Scientist: How does a small protein hold on to a surface that mixes hydrophobic side chains with exposed backbone in need of hydrogen bonds? That is the problem posed by this site on a PglD N-terminal domain-containing protein from Bacteroidota.

The target sequence is: MTQLFFSEYEEAESGIPLVIFGAGGLGREVLLLVQQLNAATAPAAWNVRGFYDDHAPATATVAGLPYLGTSADLNATPEPLAVAVAVGSPASRAAVVARLTSGQLSFPVLVHPQVALAPRQRIAVGEGSIIQQGCFLTCDITLGRFVLLNLGCTIGHDAVLGDFSSLMPHANVSGATQLGAGTYLGTNTTVIQGIIIGENTIIGAGAVVVRNLPANITAVGVPAKAIGC

The starting minibinder is: MRPTFKTVEEAEKRSLKQAEFILRATNKANGTDFELKLIDIEEEKLEDGSIYKFTFAFFDKDGELVISLSNPGFVPNQ

The two are predicted to dock like this:
């Protein structure tokens, strides 16, 4: 247990209780996001209680905070909790959200404080979505529920990202792109302007998408092409 | 699933508080003076209560929309 983690959010003791579902690497990254939000706000910030995961971690603590149990334990909580769902896979994240049935749980939008917001942007963001540090969003963008924009993503004008989409670090989505629900864009991918990608389609890391792609496939390479047949 | 509240007013206050955290962090980090307003409440009636979706938005000094955030809350029948 490190004093740094406790001292970073001691003044937030009276804030909204928050837990992180997902005790892996993304969970620790979301903890940093919340700590940076707390550092950037006055009192009445998040009171981070610890981690939940259906697979117990090797140790009783994760990044200096307790492992509190499984989704079943979280559903049984006697108090209202905000939950950040730090699960990278769209299907896995959707499954976790589906299992978290307690009416005591809420799923706030989390936006890193250094994400630049400008006049006239007109961005809409659904519940449970997480926008990490380094993301650049332009204008007229719609993000669905439980969308994950990981570090350094670029989102162009008029883009529509469906529920549970995951964009890994440095994924770049050009203007007027439409991503179906549950799409997964691997690290450092590029989608050119006007592309439509069907639901649940997976784009391999480093790929460049230059044509519309149907639902339920995996595409890789430059240019991205479907694999497996 | 949906968070559950005793009243619509409690659900709105929780959603507002969450949006205010983001607003204050953004304004401080970017040197902006955006303002927060509730712009929409959608109700879906169910057999055992209603789901309310609150939409809060940040506005610039000219009254133009910067970003909107939507959160639902369930209120059981009383």
């Amino acid at each position: 247990m490190t004093q740094l983690f406790f001292s970073e959010y001691e003044e937030a003791e009276s804030g909204i209780p928050l837990v992180i579902f997902g005790a892996g690497g993304l969970g620790r990254e979301v903890l940093l996001l919340v700590q940076q939000l707390n550092a950037a706000t006055a009192p009445a910030a998040w009171n981070v209680r610890g981690f939940y995961d259906d697979h117990a971690p090797a140790t009783a603590t994760v990044a200096g905070l307790p492992y509190l149990g499984t989704s079943a334990d979280l559903n049984a909580t006697p108090e209202p909790l905000a939950v950040a769902v730090a699960v990278g896979s769209p299907a896995s994240r959707a499954a976790v959200v589906a299992r978290l049935t307690s009416g005591q749980l809420s799923f706030p939008v989390l936006v890193h404080p250094q994400v630049a917001l400008a006049p006239r942007q007109r961005i809409a963001v659904g519940e449970g979505s997480i926008i990490q540090q380094g993301c650049f969003l332009t204008c007229d963008i719609t993000l669905g529920r439980f969308v994950l924009l990981n570090l350094g993503c670029t989102i162009g004008h008029d883009a529509v990202l469906g529920d549970f989409s995951s964009l890994m670090p440095h994924a770049n989505v050009s203007g007027a792109t439409q991503l179906g629900a549950g799409t997964y864009l691997g690290t450092n991918t590029t989608v050119i302007q006007g592309i439509i990608i069907g639901e649940n389609t997976i784009i391999g890391a480093g790929a460049v998408v230059v044509r519309n792609l149907p639902a339920n496939i995996t595409a890789v390479g430059v240019p991205a092409k479907a694999i497996g047949c | 699933m949906r968070p559950t509240f005793k009243t619509v007013e409690e659900a709105e206050k929780r959603s507002l508080k969450q949006a205010e955290f983001i607003l204050r962090a953004t304004n401080k980090a970017n040197g902006t003076d955006f303002e927060l307003k509730l712009i929409d409440i959608e109700e879906e009636k169910l057999e055992d209560g209603s789901i309310y979706k609150f939409t809060f938005a940040f506005f610039d000094k000219d009254g133009e929309l910067v970003i909107s955030l939507s959160n639902p809350g369930f209120v059981p029948n009383q």

Colleague: The binder lays a helix against the site and pairs its third strand with the target's backbone. Every structure and binding outcome here comes from computation, not measurement.

Scientist: Take each candidate against the best design so far. Does the binder edit Thr26Leu reduce affinity?

Colleague: No, predicted affinity seems steady. Threonine on the helix touches target Leu117, and leucine also reaches target Val111 and Pro113. The extra hydrophobic contact brings no clear benefit, so the starting design stays.

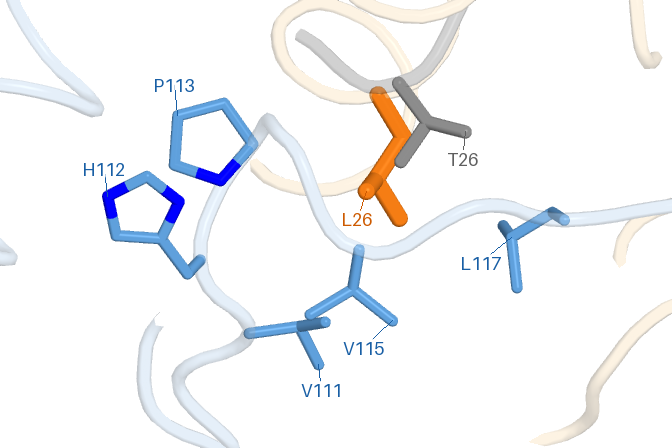
Thr26Leu beside target Val111, Pro113 and Leu117, with the old side chain gray, the new one orange and target residues blue. These views use one predicted model apiece and draw its polar contacts as dashes; the discussion ignores those that don't recur across predictions.

Scientist: How would you classify binding with Glu64Tyr/Pro72Lys: increased, decreased or unchanged?

Colleague: About unchanged in the prediction, so neither edit is kept. Loop position 64 meets target Arg120 either way. Strand position 72 stays against target Glu127, but lysine also sits near target Arg145, where repulsion may offset any attraction.

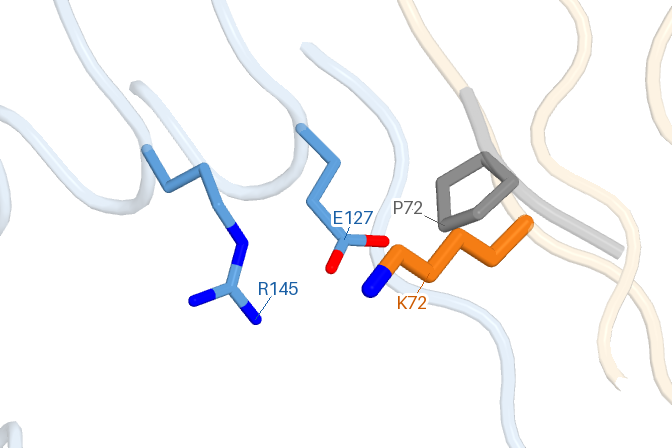
Pro72Lys with target Glu127 and Arg145.

Scientist: What does Leu69Ile do to the interaction?

Colleague: It tightens the modelled interaction and is carried forward. Leucine on the third strand touches target Val109 and Val125, while isoleucine keeps only Val109. Elsewhere, binder Gln18 gains a hydrogen bond to target Ser106. Beta-branched side chains favor strands, which may matter more than the lost contact.

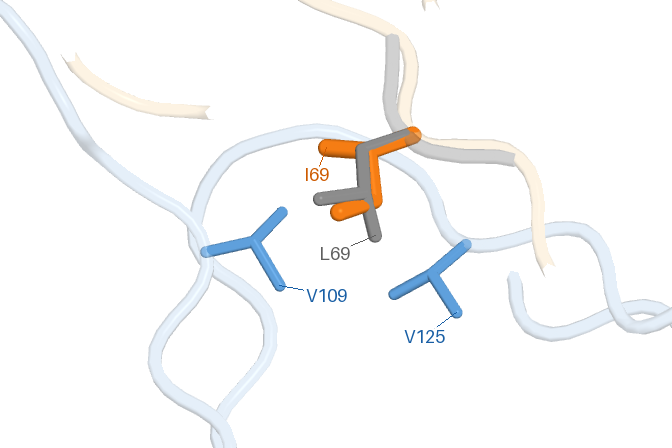
Leu69Ile with target Val109 and Val125.

Scientist: How would Ile67Trp change the interaction?

Colleague: It would weaken it, by the prediction. Isoleucine on the same strand sits among target Leu117, Ile123 and Val125. Tryptophan keeps those, reaches further hydrophobic residues and hydrogen-bonds to target Gln121. The added contacts don't explain the decline, though the ring's bulk may strain the fit.

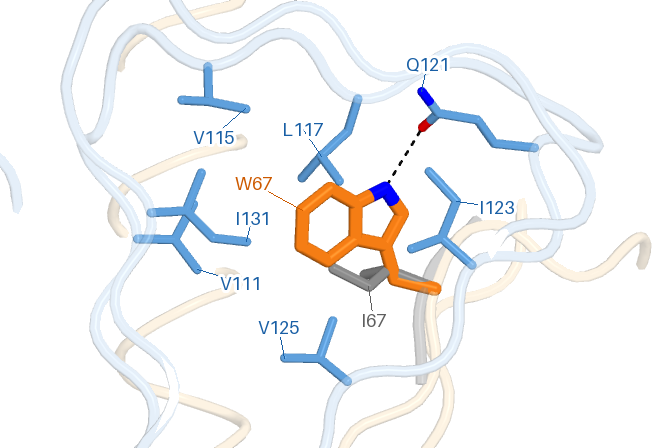
Ile67Trp among target Leu117, Gln121, Ile123 and Val125.

Scientist: Weaker or stronger: the binder with Pro3Arg/Leu65Ile?

Colleague: Weaker, as computed. In the binder's opening loop, arginine keeps proline's contacts with target Leu105 and Ser106, adding target Phe107 and a salt bridge to Glu127. Binder position 65 still rests on target Arg122. Losing proline's rigidity could outweigh the gains, but this candidate cannot separate the edits.

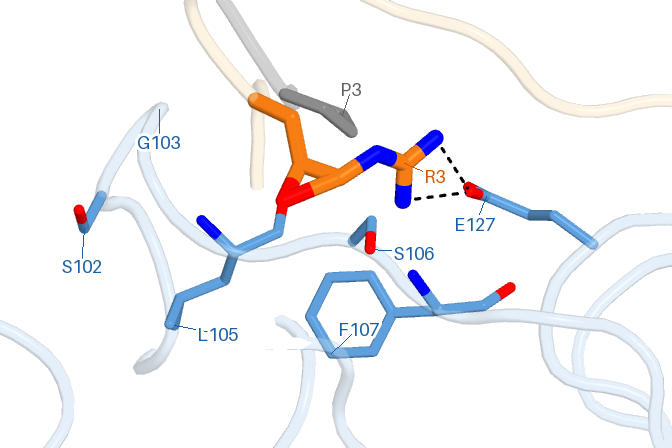
Pro3Arg with target Leu105, Ser106, Phe107 and Glu127.

Scientist: Is Pro3Phe something I'd regret ordering, binding-wise?

Colleague: Probably; predicted binding gets much worse. Proline lies against target Leu105 and Ser106, whereas phenylalanine only grazes target Gln104. That suggests proline holds this loop in a useful shape.

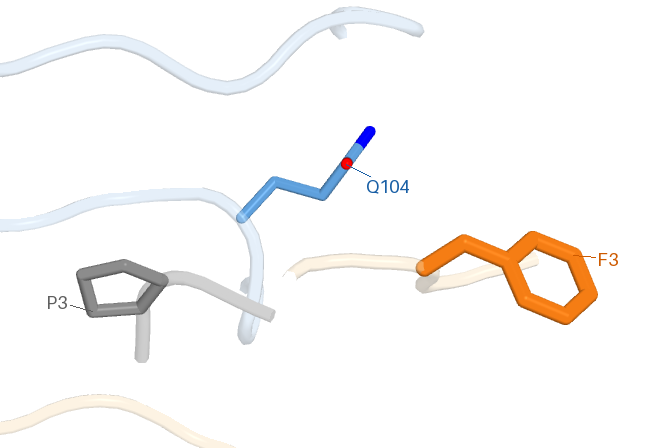
Pro3Phe near target Gln104, with the old binder laid onto the new pose.

Scientist: Does Phe34Tyr reduce affinity?

Colleague: No, predicted affinity rises greatly, and the edit joins Leu69Ile. Phenylalanine in this loop touches target Leu117, Ala118 and Pro119. Tyrosine still lies against Leu117 and Pro119 and adds a hydrogen bond to the Leu117 backbone. Its hydroxyl probably satisfies an exposed polar group while the ring preserves the packing.

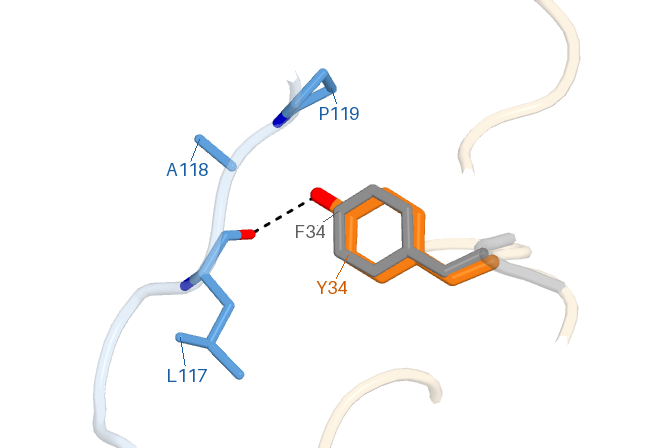
Phe34Tyr with target Leu117, Ala118 and Pro119.

Scientist: Is binding increased, decreased or unchanged with Ala25Gly?

Colleague: Sharply decreased, in the prediction. Alanine only brushes target Leu37, Ala40, Thr41 and Pro113, and glycine loses Leu37. Binder Arg24 also loses its hydrogen bond to the target's Thr41 backbone. With such light contacts, glycine's tendency to destabilize a helix is a plausible cause.

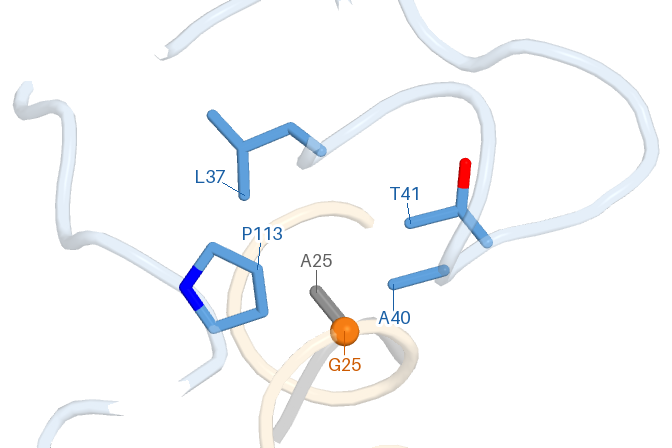
Ala25Gly with target Leu37, Ala40, Thr41 and Pro113.

Scientist: Tell me what Val66Met does to the interaction.

Colleague: It loosens the modelled interaction. Methionine retains valine's strand pairing and contacts with target Leu117 and Ala118, and extends to target Pro119. But binder Tyr34 loses its packing against both Leu117 and Pro119 of the target, so the longer chain may compete for that surface.

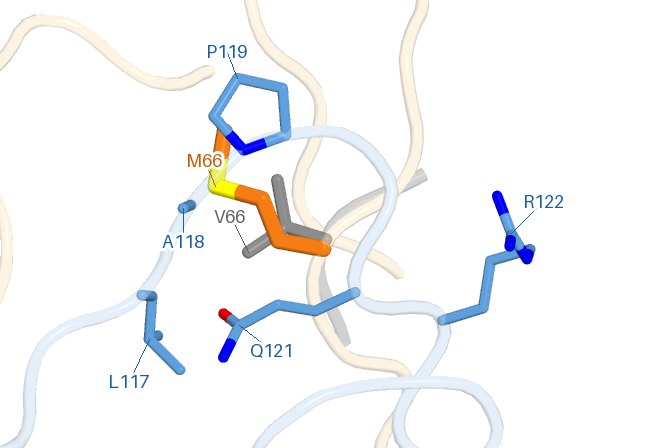
Val66Met with target Leu117, Ala118 and Pro119.

Scientist: How would Arg14Leu/Leu16Arg change the interaction?

Colleague: It is predicted to strengthen it, so both helix edits are carried forward. Position 14 goes from skimming target Pro80 and Ser106 to skimming Ile16 and Ser106, and binder position 16 makes no consistent contact either way. Binder Asn30 gains a hydrogen bond to the target's Val115 backbone. The direct contacts explain little, and neither edit can take sole credit.

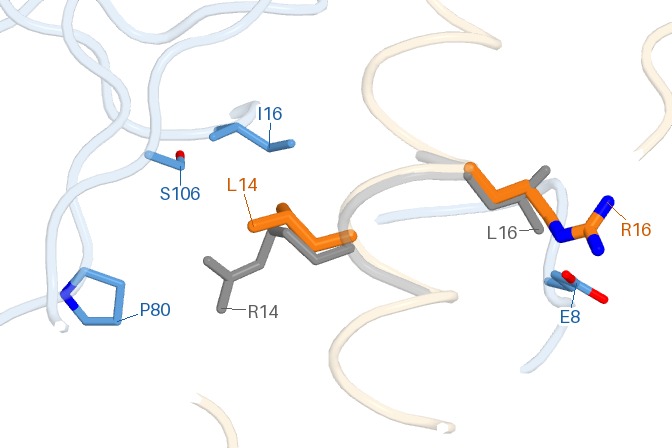
Arg14Leu/Leu16Arg with target Glu8, Ile16, Pro80 and Ser106.

Scientist: Is the binder weaker or stronger with Leu65Glu?

Colleague: Neither, as modelled, so leucine stays. Both side chains lie against target Arg122. Backbone hydrogen bonds to target Arg120 and Gln121 persist, though the one to Arg122 goes. This loop position may work mainly through its backbone.

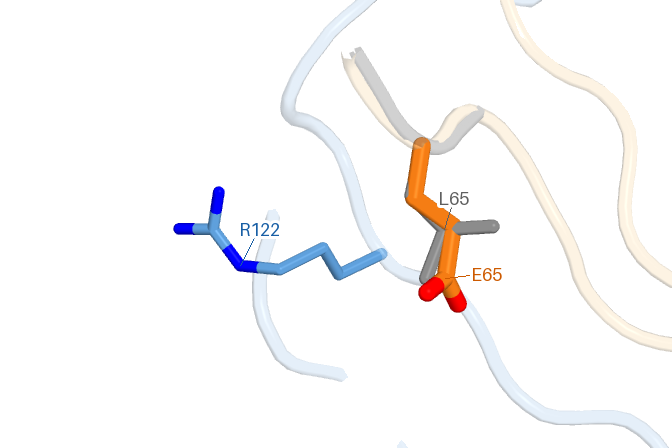
Leu65Glu beside target Arg122.

Scientist: Would I regret ordering Lys17Arg?

Colleague: Not really; expected binding is about the same, and lysine stays. Both helix residues touch target Ile16. Arginine adds a hydrogen bond to the target's Ser14 backbone, while binder Asn30 loses its bond to target Val115, possibly an even trade.

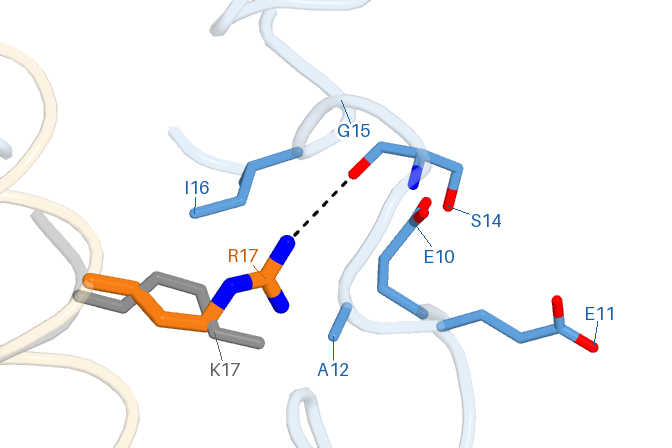
Lys17Arg with target Ser14 and Ile16.

Scientist: Does Met1Glu reduce affinity?

Colleague: Yes, predicted affinity seems to decrease. The terminal methionine grazes target Thr101 and Gly103, and glutamate grazes target Val97, Leu100, Thr101 and Phe107. A charge may suit those largely nonpolar neighbors poorly, though such faint contacts are thin evidence.

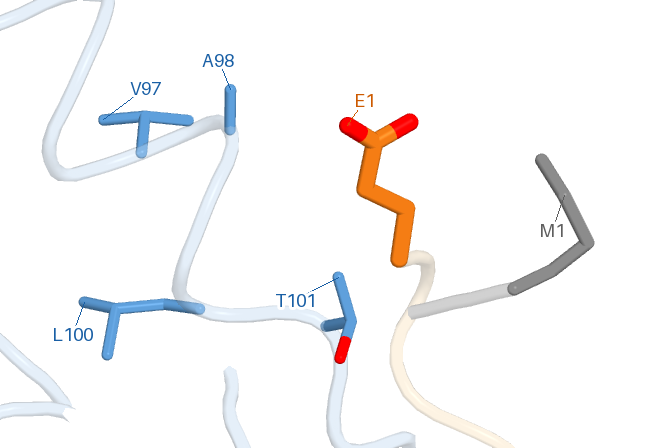
Met1Glu with target Val97, Leu100 and Thr101.

Scientist: Classify binding with Gln18Ser: increased, decreased or unchanged?

Colleague: Essentially unchanged, as computed, and glutamine stays. From the helix, glutamine contacts target Trp46 and Pro108 and hydrogen-bonds to target Ser106. Serine loses that bond and hardly reaches the others, so these contacts seem dispensable.

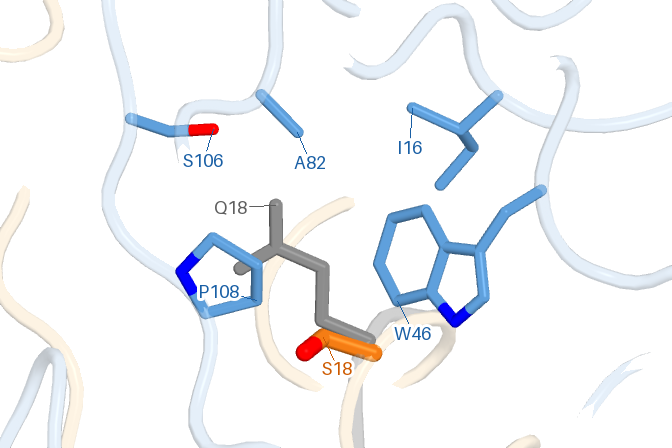
Gln18Ser with target Trp46, Ser106 and Pro108.

Scientist: What does Ala29Tyr do to the interaction?

Colleague: Nothing notable; the predicted interaction holds, and alanine stays. Alanine on the helix meets target Pro113, and tyrosine adds target Ala40 and Gln114, while binder Asn30 loses its bond to target Val115. There appears to be room for a ring, but no reward.

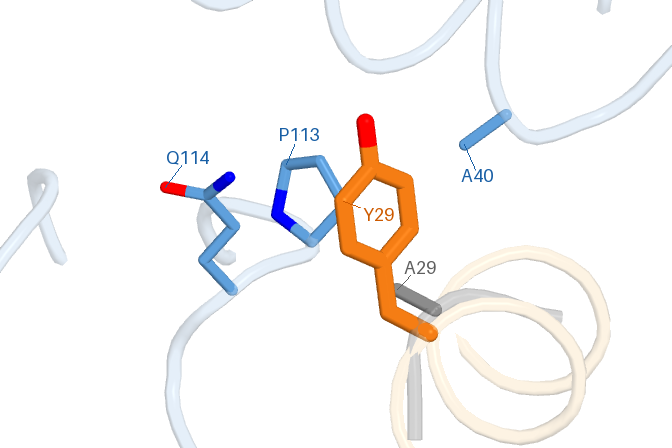
Ala29Tyr with target Ala40, Pro113 and Gln114.

Scientist: How would Pro3Phe change the interaction in the best design so far?

Colleague: It would weaken it greatly, the prediction says again. Here proline touches target Ser106, and phenylalanine touches both Leu105 and Ser106. Binder Gln18 loses target Pro108, and binder Asn30 its bond to target Val115. Since phenylalanine fares badly even when it makes contact, proline's backbone constraint is probably what counts.

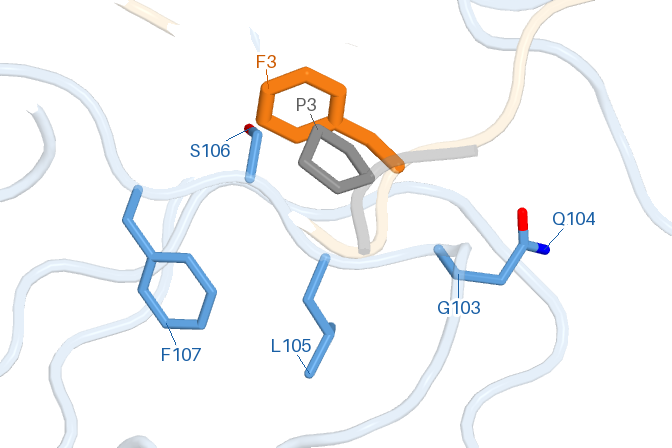
Pro3Phe with target Leu105, Ser106 and Phe107.

Scientist: Weaker or stronger with Asp60Gln/Leu65Met?

Colleague: Weaker, as predicted. These loop positions still touch target Pro119 and Arg122 respectively, but position 65 loses its backbone bond to target Gln121. Binder Glu64 loses target Pro119, and binder Ile22 trades target Val109 for Leu37. The interface may shift, and either edit could be responsible.

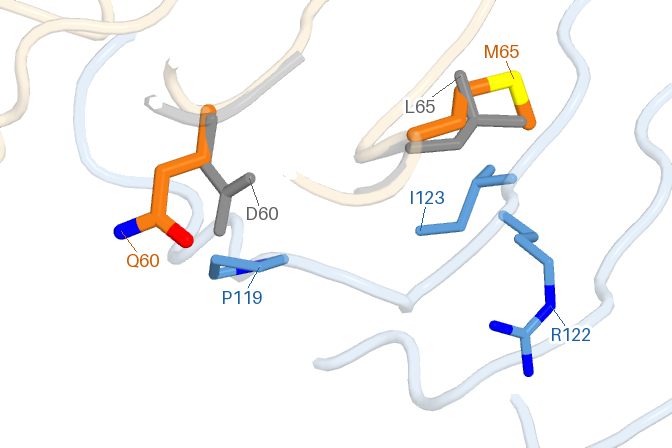
Asp60Gln/Leu65Met with target Pro119, Arg122 and Ile123.

Scientist: Which candidate ranks best overall?

Colleague: The one carrying Arg14Leu/Leu16Arg/Phe34Tyr/Leu69Ile. It is predicted to bind far better than the start, with a confidently modelled interface.

Its sequence is: MRPTFKTVEEAEKLSRKQAEFILRATNKANGTDYELKLIDIEEEKLEDGSIYKFTFAFFDKDGELVISISNPGFVPNQ

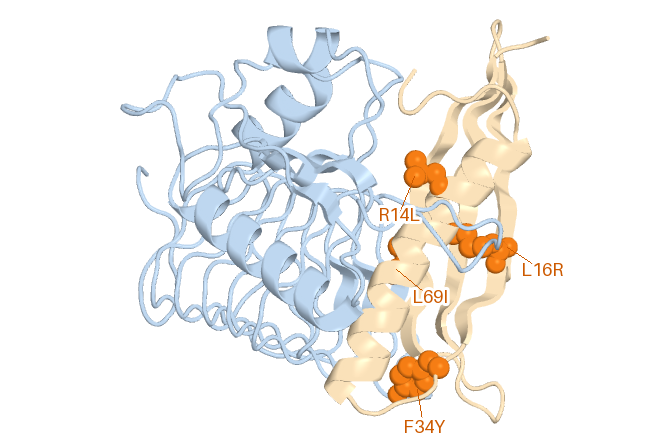
The whole final complex, with the target pale blue, the binder pale orange and side chains that differ from the start as orange spheres.

Scientist: So what does this target want from a binder?

Colleague: The predictions favor backbone pairing between binder residues 65 to 70 and the target stretch from Arg120 to Glu127, with compact, beta-branched side chains at binder 66, 67 and 69. Beside that strand, they favor binder Tyr34, whose ring covers target Leu117 and Pro119 while it hydrogen-bonds to the backbone. On the binder's helix, Phe21 and Ile22 supply hydrophobic contact, though neither is varied, and Leu14 and Arg16 are favored as a pair. Binder positions 17, 18, 26 and 29 tolerate the replacements tried without gaining from them.

The predictions also favor keeping binder Pro3 and Ala25, probably for the shapes they maintain. They argue against tryptophan at 67, methionine at 66, glutamate at 1 and the Asp60Gln/Leu65Met pair. On this surface, a larger side chain that touches more of the target is not enough to improve predicted binding.